Replacements in a nanobody against a nitroreductase family protein

The target is a nitroreductase family deazaflavin-dependent oxidoreductase from Nonomuraea phyllanthi: MYRGGRPGGLMRLLNRLDALMYGARWLPLSRTAVLKVAGRRSGAITSVPVAVTRHRGGEYLVSMLGPDANWVRNVRAAGGRAVLRRRGSEQPILLKEIPPEHRAEILRRYLAVAPGARPHLGLSPESPLPEFRRIAAAHPVFRIRPAGGDGLQAGQVPPS

Starting nanobody, numbered sequentially: QVQLVESGGGLVQPGGSLRLSCAASGFTLSSYINAWFRQAPGKEREGVSWLSISGDTTTYVDSVKDRFTISRHNANNTVYLQMNMLKPEDTAIYYCAARNFQRRGRTWKLITYWGQGTQVTVSS

Predicted starting complex, target first:
């Protein structure tokens, strides 16, 4: 979305806040969330704003920055185990990576949810599906599933 | 009691190999993300290798990729780090860790259990 050639202080503030809007009260939609995942290097929890993409009854996360994004690397190191916070609730989840050949329609839907990604990808929701297929391998997509009991335990092991 | 106990550290020549072991008691390692961390003198602790809960996914920091291998033997509740082609910059105290989210009220916190560490020294 392009604004006119006279950006004010408010417009600069909004542009700097776009990465923070996913978890802000400003957009309390089910499409924005915070992903919590174990940091692969630090051992501490990491938190990143994410846009939830809905497609054919499934929910997905997309990496606009590609496979080198820190949260993608952390998710892969954690075997997909994470916590998703949205609308003030936290849900343990398992992220399952979608093969590249199944990403194109999800990527197109993602551009509707996250219009800030359109210049980065060079596409819009109206772009032909083959254009999304061409970039699919470069943009990891994960399906969100509820975590079962296997990888997440409450109260079985003393915290100390 | 929950415990992680590392062993297998020592002094080795550059180019040599060591195998670190981390035995868990009081809990089952295959219910956790298993990890190896290291801390070199004067530096902060850093992650080195990770094994997913299922055991299907391994991850390594770039500096040790293709030289180190993490594995787990579920029957003896032990995780290993095979270290090959060791370099002086690999000198550090190596720590075993087990990590998972645990419910704390309405939130989930990342809980990490740490071992006491084992020294690895790579010197000519």
């Amino acid at each position: 979305m392009y604004r006119g050639g006279r950006p004010g202080g408010l417009m600069r503030l909004l542009n700097r806040l776009d990465a923070l809007m996913y978890g802000a009260r400003w957009l309390p939609l089910s499409r924005t969330a915070v992903l919590k995942v174990a940091g692969r290097r630090s051992g501490a929890i990491t938190s990143v704003p994410v846009a939830v993409t809905r497609h054919r009854g499934g929910e997905y996360l997309v990496s606009m920055l590609g496979p080198d994004a820190n949260w993608v690397r952390n998710v892969r190191a954690a075997g997909g185990r994470a916590v998703l916070r949205r609308r003030g609730s936290e849900q343990p989840i398992l992220l399952k990576e979608i093969p590249p050949e199944h990403r194109a329609e999800i990527l197109r839907r993602y551009l509707a949810v996250a219009p800030g990604a359109r210049p980065h990808l060079g596409l819009s929701p109206e772009s032909p599906l083959p254009e999304f297929r061409r970039i699919a391998a470069a943009h990891p997509v994960f399906r969100i599933r509820p975590a079962g009991g296997d990888g997440l335990q409450a109260g079985q092991v003393p915290p100390s | 009691q929950v415990q992680l106990v590392e062993s297998g550290g020592g002094l080795v020549q550059p180019g040599g190999s060591l195998r670190l072991s981390c035995a868990a008691s009081g809990f089952t390692l295959s219910s956790y993300i298993n990890a190896w961390f290291r801390q070199a003198p004067g530096k902060e602790r850093e992650g080195v290798s990770w094994l997913s809960i299922s055991g299907d996914t391994t991850t390594y920091v770039d500096s040790v990729k293709d030289r180190f291998t993490i594995s787990r033997h579920n029957a003896n509740n032990t995780v290993y780090l095979q270290m090959n082609m060791l370099k002086p910059e690999d000198t550090a105290i190596y720590y075993c860790a087990a990590r998972n989210f645990q419910r704390r009220g309405r939130t989930w916190k990342l809980i990490t259990y740490w071992g006491q560490g084992t020294q690895v020294t790579v010197s000519s």

All structures and binding effects here, however plausible, are computed rather than measured.

1. Binder CDR3 residue Arg103 has no steady target contact, and Tyr113 grazes target Pro159 and Ser160. Is p.Arg103His with p.Tyr113His an improvement over the parent (the best design so far, initially the starting nanobody)? Prediction: No, a large step backward. No reliable pose emerges, which such sparse contacts do not explain.

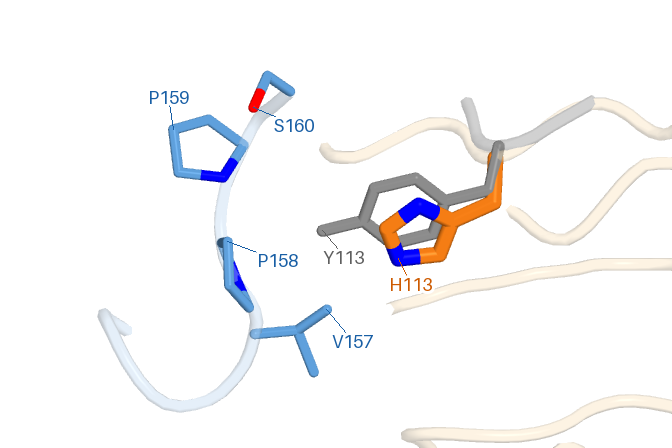
p.Tyr113His (old side chain gray, new orange) overlaid on the parent's pose near target Val157 to Ser160 (blue). Throughout, dashed lines are the polar contacts of just the one model drawn; a bond that most other predictions lack is treated as absent in the text.

2. Binder Phe27 (CDR1) lacks steady contact, while Phe101 (CDR3) rests against target Val37, Ile45, Ala82 and Val83. Does p.Phe27Tyr with p.Phe101Arg weaken or strengthen the grip? Prediction: Weakens it greatly, leaving the pose uncertain. A charge probably suits that hydrophobic patch poorly, though neither replacement is tested alone.

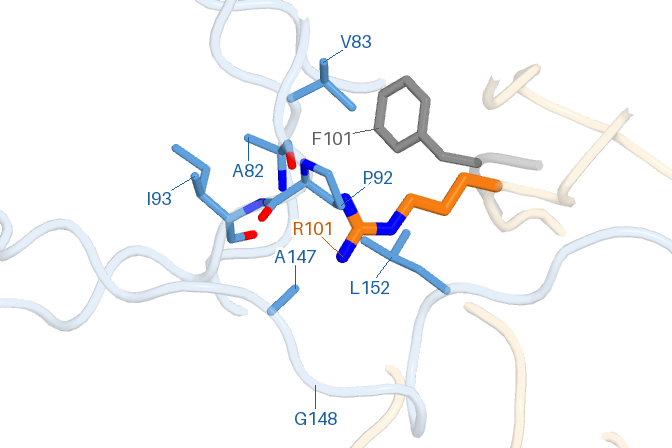
p.Phe101Arg overlaid near target Ala82, Val83 and Pro92.

3. Binder Ser52 (CDR2) brushes target Ala78 and Gly79. In CDR3, Arg106 brushes target Glu90 and Arg104 touches nothing steadily. Is the p.Ser52Ile, p.Arg104Lys, p.Arg106Ser variant tighter or looser than the parent? Prediction: Far looser, without a dependable pose. Crowding at 52 or lost attraction to Glu90 might contribute.

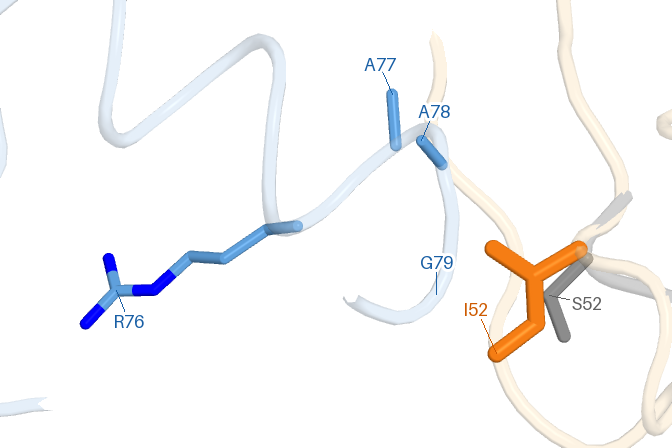
p.Ser52Ile overlaid near target Arg76 to Gly79.

4. Binder Ile53 (CDR2) lies against target Arg81, and Gln102 (CDR3) skims target Gln153 and Val157. Trp108 (CDR3) forms backbone hydrogen bonds with target Lys36 and Glu90 and contacts Val83, Glu90, Pro92 and Leu152. Do p.Ile53Val, p.Gln102Phe and p.Trp108Tyr improve on the parent? Prediction: No, they are a major setback, with no trustworthy pose. Tyrosine may cover too little of the tryptophan's site.

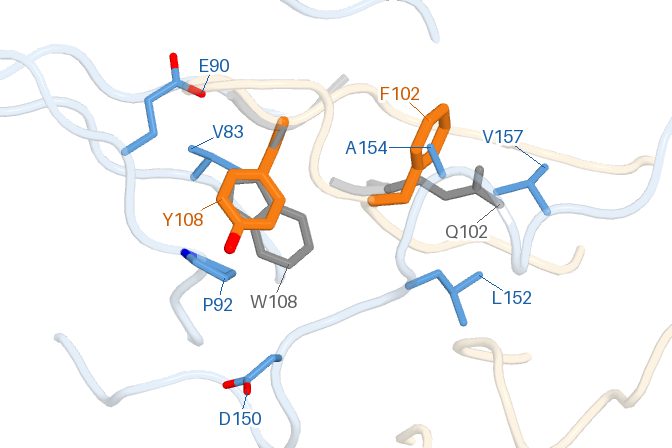
p.Trp108Tyr and p.Gln102Phe with target Val83, Glu90, Pro92, Leu152 and Val157.

5. Binder Tyr32 (CDR1) just reaches target Gln153, and Arg103 has no steady partner. Do p.Tyr32Ala and p.Arg103Lys weaken or strengthen the grip? Prediction: They weaken it sharply, and no convincing pose forms. The contacts offer little explanation.

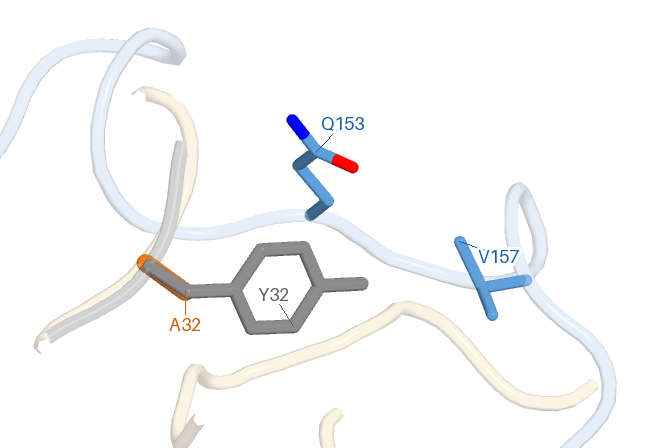
p.Tyr32Ala overlaid near target Gln153 and Val157.

6. Binder Tyr32 grazes target Gln153, Ser52 grazes Ala78 and Gly79, and Thr59 (CDR2) sits against Ala77. Is the p.Tyr32His, p.Ser52Ala, p.Thr59Ala variant tighter or looser? Prediction: Much looser, with the pose unresolved. Three smaller side chains may together give up useful packing.

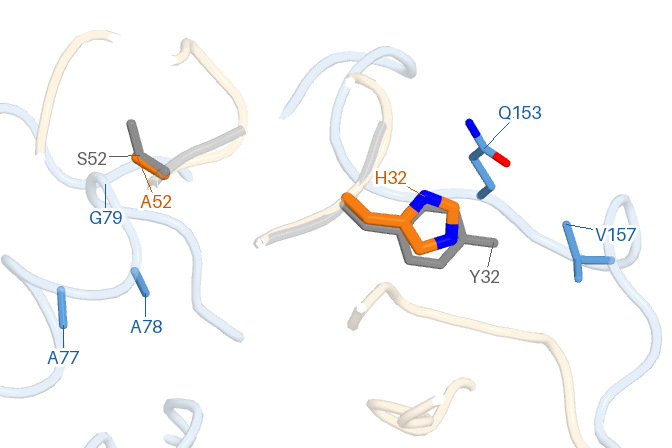
p.Tyr32His and p.Ser52Ala overlaid near target Ala77 to Gly79 and Gln153.

7. Binder Phe27 has no steady contact, and Thr112 (CDR3) lightly touches target Gly43. Is p.Phe27Tyr with p.Thr112Ile an improvement? Prediction: No, a long step backward, without a reliable pose. The contacts give no clear cause, although both variants carrying Tyr27 fare badly.

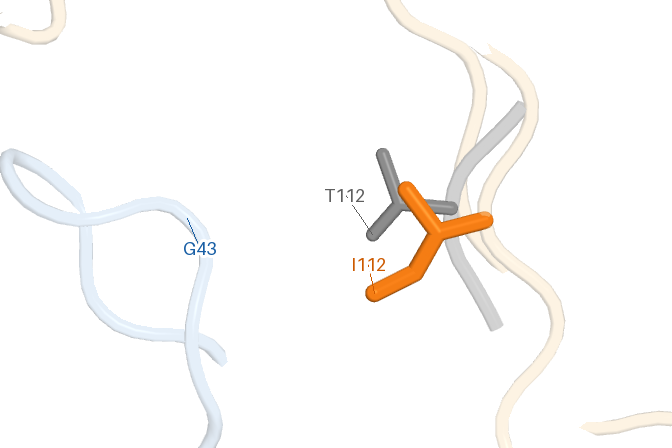
p.Thr112Ile overlaid near target Gly43.

8. Binder Arg99 (CDR3) contacts target Ala38 and Gly43 and hydrogen-bonds to the Gly39 backbone, while Phe101 covers the patch around target Val37 and Val83. Do p.Arg99Asn and p.Phe101Met weaken or strengthen the grip? Prediction: They weaken it severely, leaving no credible pose. Flexible methionine may substitute poorly for a flat ring, but asparagine could also be responsible.

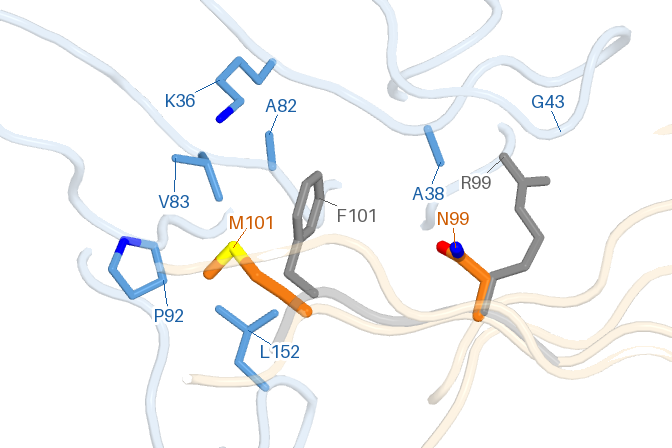
p.Phe101Met and p.Arg99Asn overlaid near target Ala38, Gly43, Ala82 and Val83.

9. Binder Ser31 (CDR1) skims target Asp150 and Gly151, and Thr57 (CDR2) skims target Arg76. Is the p.Ser31Arg, p.Thr57Ser variant tighter or looser? Prediction: Tighter, and it becomes the parent. Arg31 only brushes target Gly151, Leu152 and Gln156, and Ser57 has no steady contact. The benefit may be indirect, since binder Val2, Tyr32 and Ile33 gain packing against target Pro158, Leu152 and Arg81, respectively.

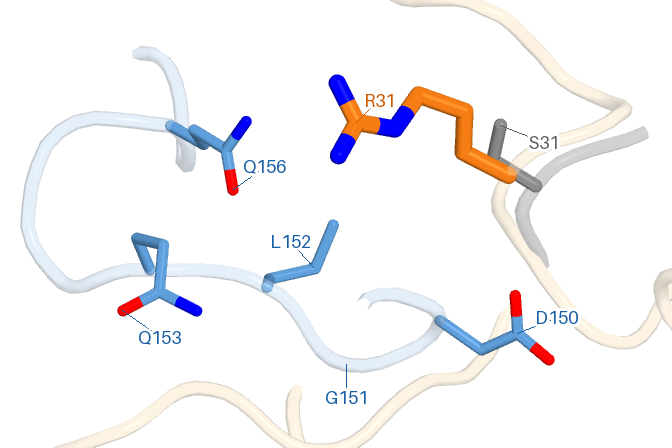
p.Ser31Arg with target Asp150 to Gln153 and Gln156.

10. In binder CDR1, Gly26 grazes target Pro158 and Ile33 packs against Ala78 and Arg81. Binder Arg99 contacts target Ala38 and Gly43 and bonds to the Gly39 backbone. Do p.Gly26Asp, p.Ile33Arg and p.Arg99Lys improve on the parent? Prediction: No, they fall far behind. The binder adopts a different pose, with Asp26 hydrogen-bonding to target Ala51, Tyr110 and Ala117, Arg33 grazing target Met11, and Lys99 forming a salt bridge with target Asp18. Repulsion between Arg33 and target Arg81 may disfavor the earlier pose.

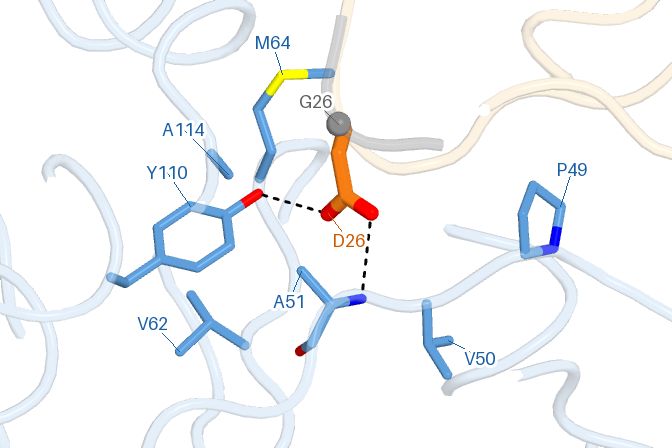
p.Gly26Asp near target Ala51, Tyr110 and Ala114, with the parent laid onto the new pose.

11. Binder Ile33 meets target Ala78 and Arg81, Arg99 meets Ala38, Gly39 and Gly43, and Gln102 meets Val157. Do p.Ile33Thr, p.Arg99Met and p.Gln102Phe weaken or strengthen the grip? Prediction: They strengthen it, and all three are carried forward. Thr33 and Met99 touch the target only lightly, while Phe102 packs against target Leu152 and Val157. Binder Asn100 gains a hydrogen bond to target Arg81, and Thr112 one to the Gly43 backbone. This trial alone cannot apportion the credit.

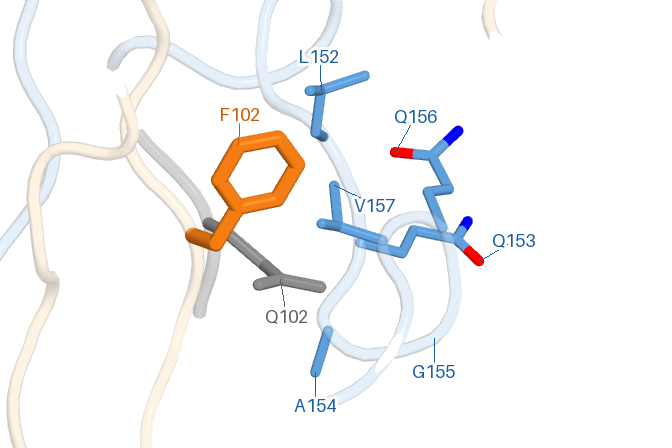
p.Gln102Phe with target Leu152 to Val157.

12. Binder Thr33 brushes target Ala78, and Phe102 lies against target Leu152 and Val157. Is the p.Thr33Ile, p.Phe102Gln variant tighter or looser? Prediction: Tighter, making it the new parent. Ile33 regains target Ala78 and Arg81, Gln102 grazes Leu152, and binder Trp108 adds contact with target Gly149. These reversions leave p.Arg99Met as the only difference from the trial 9 design, isolating its benefit. Methionine may suit this spot because it stays long while shedding positive charge near target Arg40 and Arg41.

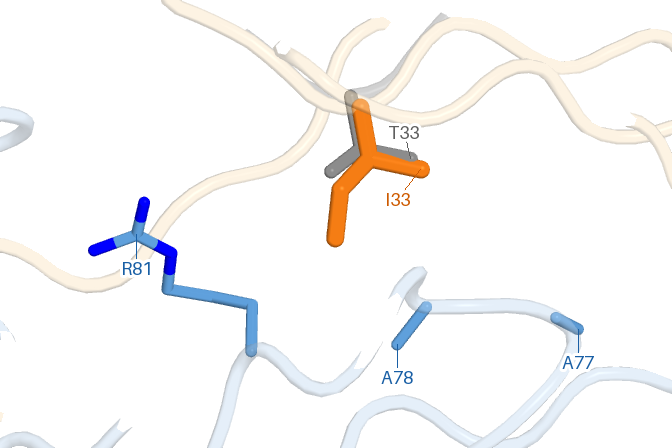
p.Thr33Ile with target Ala77, Ala78 and Arg81.

13. Binder Gly26 lacks steady contact, Ile53 rests on target Arg81, and Thr59 on target Ala77. Do p.Gly26Ser, p.Ile53Ala and p.Thr59Glu improve on the parent? Prediction: No, they are a step backward. Ser26 has no steady partner, Ala53 hardly reaches Arg81, and Glu59 contacts target Arg76 and Ala77. The pose shifts: binder Arg31 gains a backbone hydrogen bond with Arg81, but Phe37, Met99 and Trp108 each lose a target contact. The lost packing probably outweighs the gains.

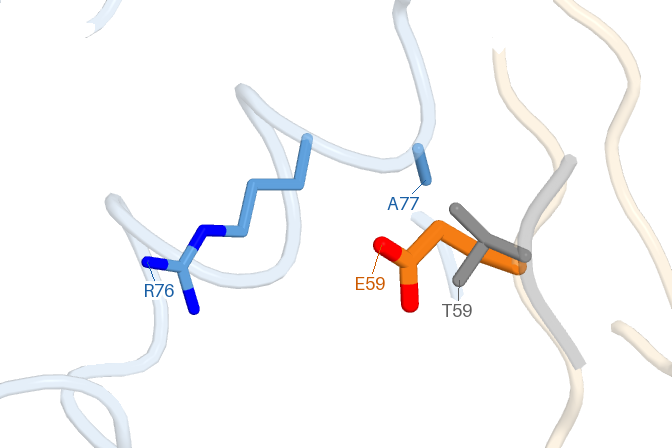
p.Thr59Glu with target Arg76 and Ala77.

14. Binder Trp108 bonds to target Lys36 and Glu90 and spans Val83, Pro92, Gly149 and Leu152, whereas Tyr113 now lacks steady contact. Do p.Trp108Ser and p.Tyr113Met weaken or strengthen the grip? Prediction: They weaken it drastically, and no dependable pose remains. Serine presumably leaves the broad tryptophan site empty.

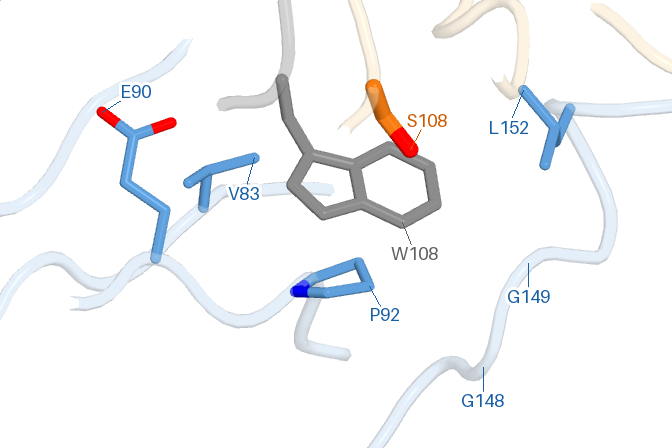
p.Trp108Ser overlaid near target Val83, Glu90, Pro92 and Leu152.

15. Binder Ile33 contacts target Ala78 and Arg81, and Tyr113 nothing steadily. Is the p.Ile33Val, p.Tyr113Arg variant tighter or looser? Prediction: Neither; affinity roughly matches the parent, which is kept. Val33 retains only Ala78, and Arg113 finds no steady partner. A shorter branched hydrophobic residue at 33 apparently suffices.

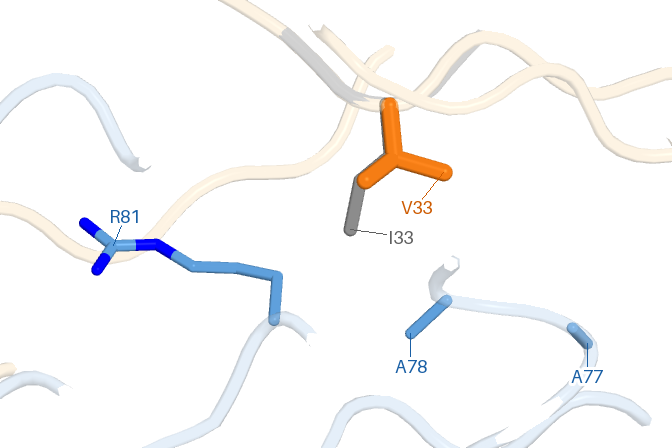
p.Ile33Val near target Ala77, Ala78 and Arg81, with the parent laid onto the new pose.

16. Binder Phe27 has no steady contact. In CDR3, Thr107 rests on target Glu90, and Leu110 on target Ala38, Ala44 and Ile45. Do p.Phe27Met, p.Thr107Lys and p.Leu110Trp improve on the parent? Prediction: No, they are a large step backward, with no trustworthy pose. Tryptophan may be too bulky for the leucine's site, though the other replacements could contribute.

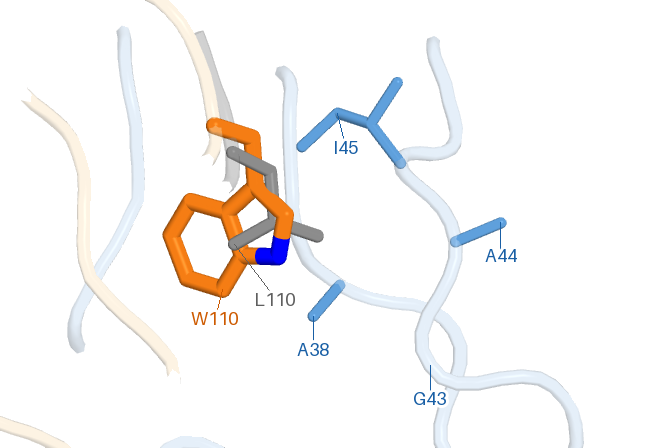
p.Leu110Trp with target Ala38 and Gly43 to Ile45.

17. Binder Phe101 contacts target Lys36, Val37, Ile45 and Arg81 to Val83, while Tyr113 lacks a steady partner. Do p.Phe101Val and p.Tyr113Val weaken or strengthen the grip? Prediction: They weaken it greatly, leaving the pose uncertain. Since position 113 tolerated arginine, losing the Phe101 ring is the likelier cause.

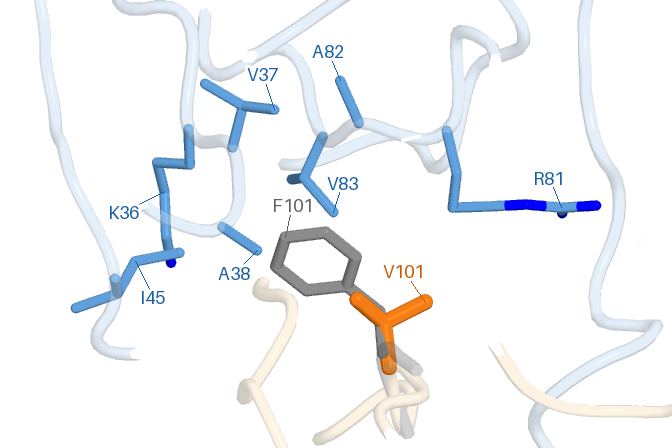
p.Phe101Val overlaid near target Val37, Ile45, Ala82 and Val83.

18. Binder Gly26 has no steady contact, and Ser52 skims target Gly79. Is the p.Gly26Arg, p.Ser52Arg variant tighter or looser? Prediction: Far looser. Arg26 finds no steady partner, Arg52 presses against Gly79, and binder Trp108 loses target Gly149. These small changes hardly explain the drop, though added positive charge may suit this arginine-rich site poorly.

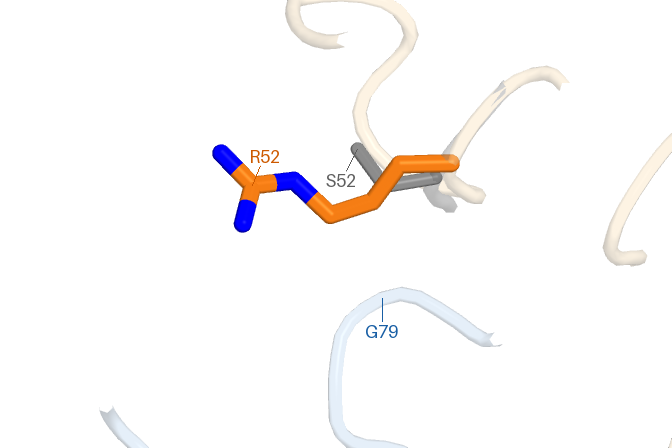
p.Ser52Arg with target Gly79.

The best design comes from trial 12, carries p.Ser31Arg, p.Thr57Ser and p.Arg99Met, and is predicted to bind far better than the starting nanobody: QVQLVESGGGLVQPGGSLRLSCAASGFTLSRYINAWFRQAPGKEREGVSWLSISGDSTTYVDSVKDRFTISRHNANNTVYLQMNMLKPEDTAIYYCAAMNFQRRGRTWKLITYWGQGTQVTVSS

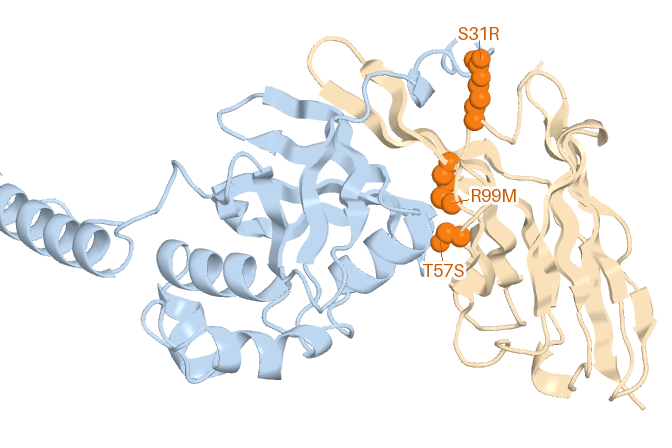
The final complex, with the target pale blue, the binder pale orange and side chains that differ from the start as orange spheres.

The predictions favor a hydrophobic CDR3 against the target's strands: Phe101 on target Val37, Ile45, Ala82 and Val83, Trp108 across Val83, Glu90 and Pro92, and Leu110 on Ala38, Ala44 and Ile45. Uncharged methionine is preferred to arginine at binder position 99, beside target Gly43. Support comes from isoleucine or valine at binder position 33 against target Ala78, Ile53 against Arg81, and Trp50 and Thr59 against Ala77, while framework Phe37 and Gly47 hold the target's Arg41 loop.

The predictions disfavor giving up either ring at 101 or 108, enlarging Leu110, or placing arginine at 33 or 52, although each of these was tried only alongside other replacements. They also suggest caution at binder positions 26, 27, 32 and 103, where every variant fared worse despite little direct contact with the target.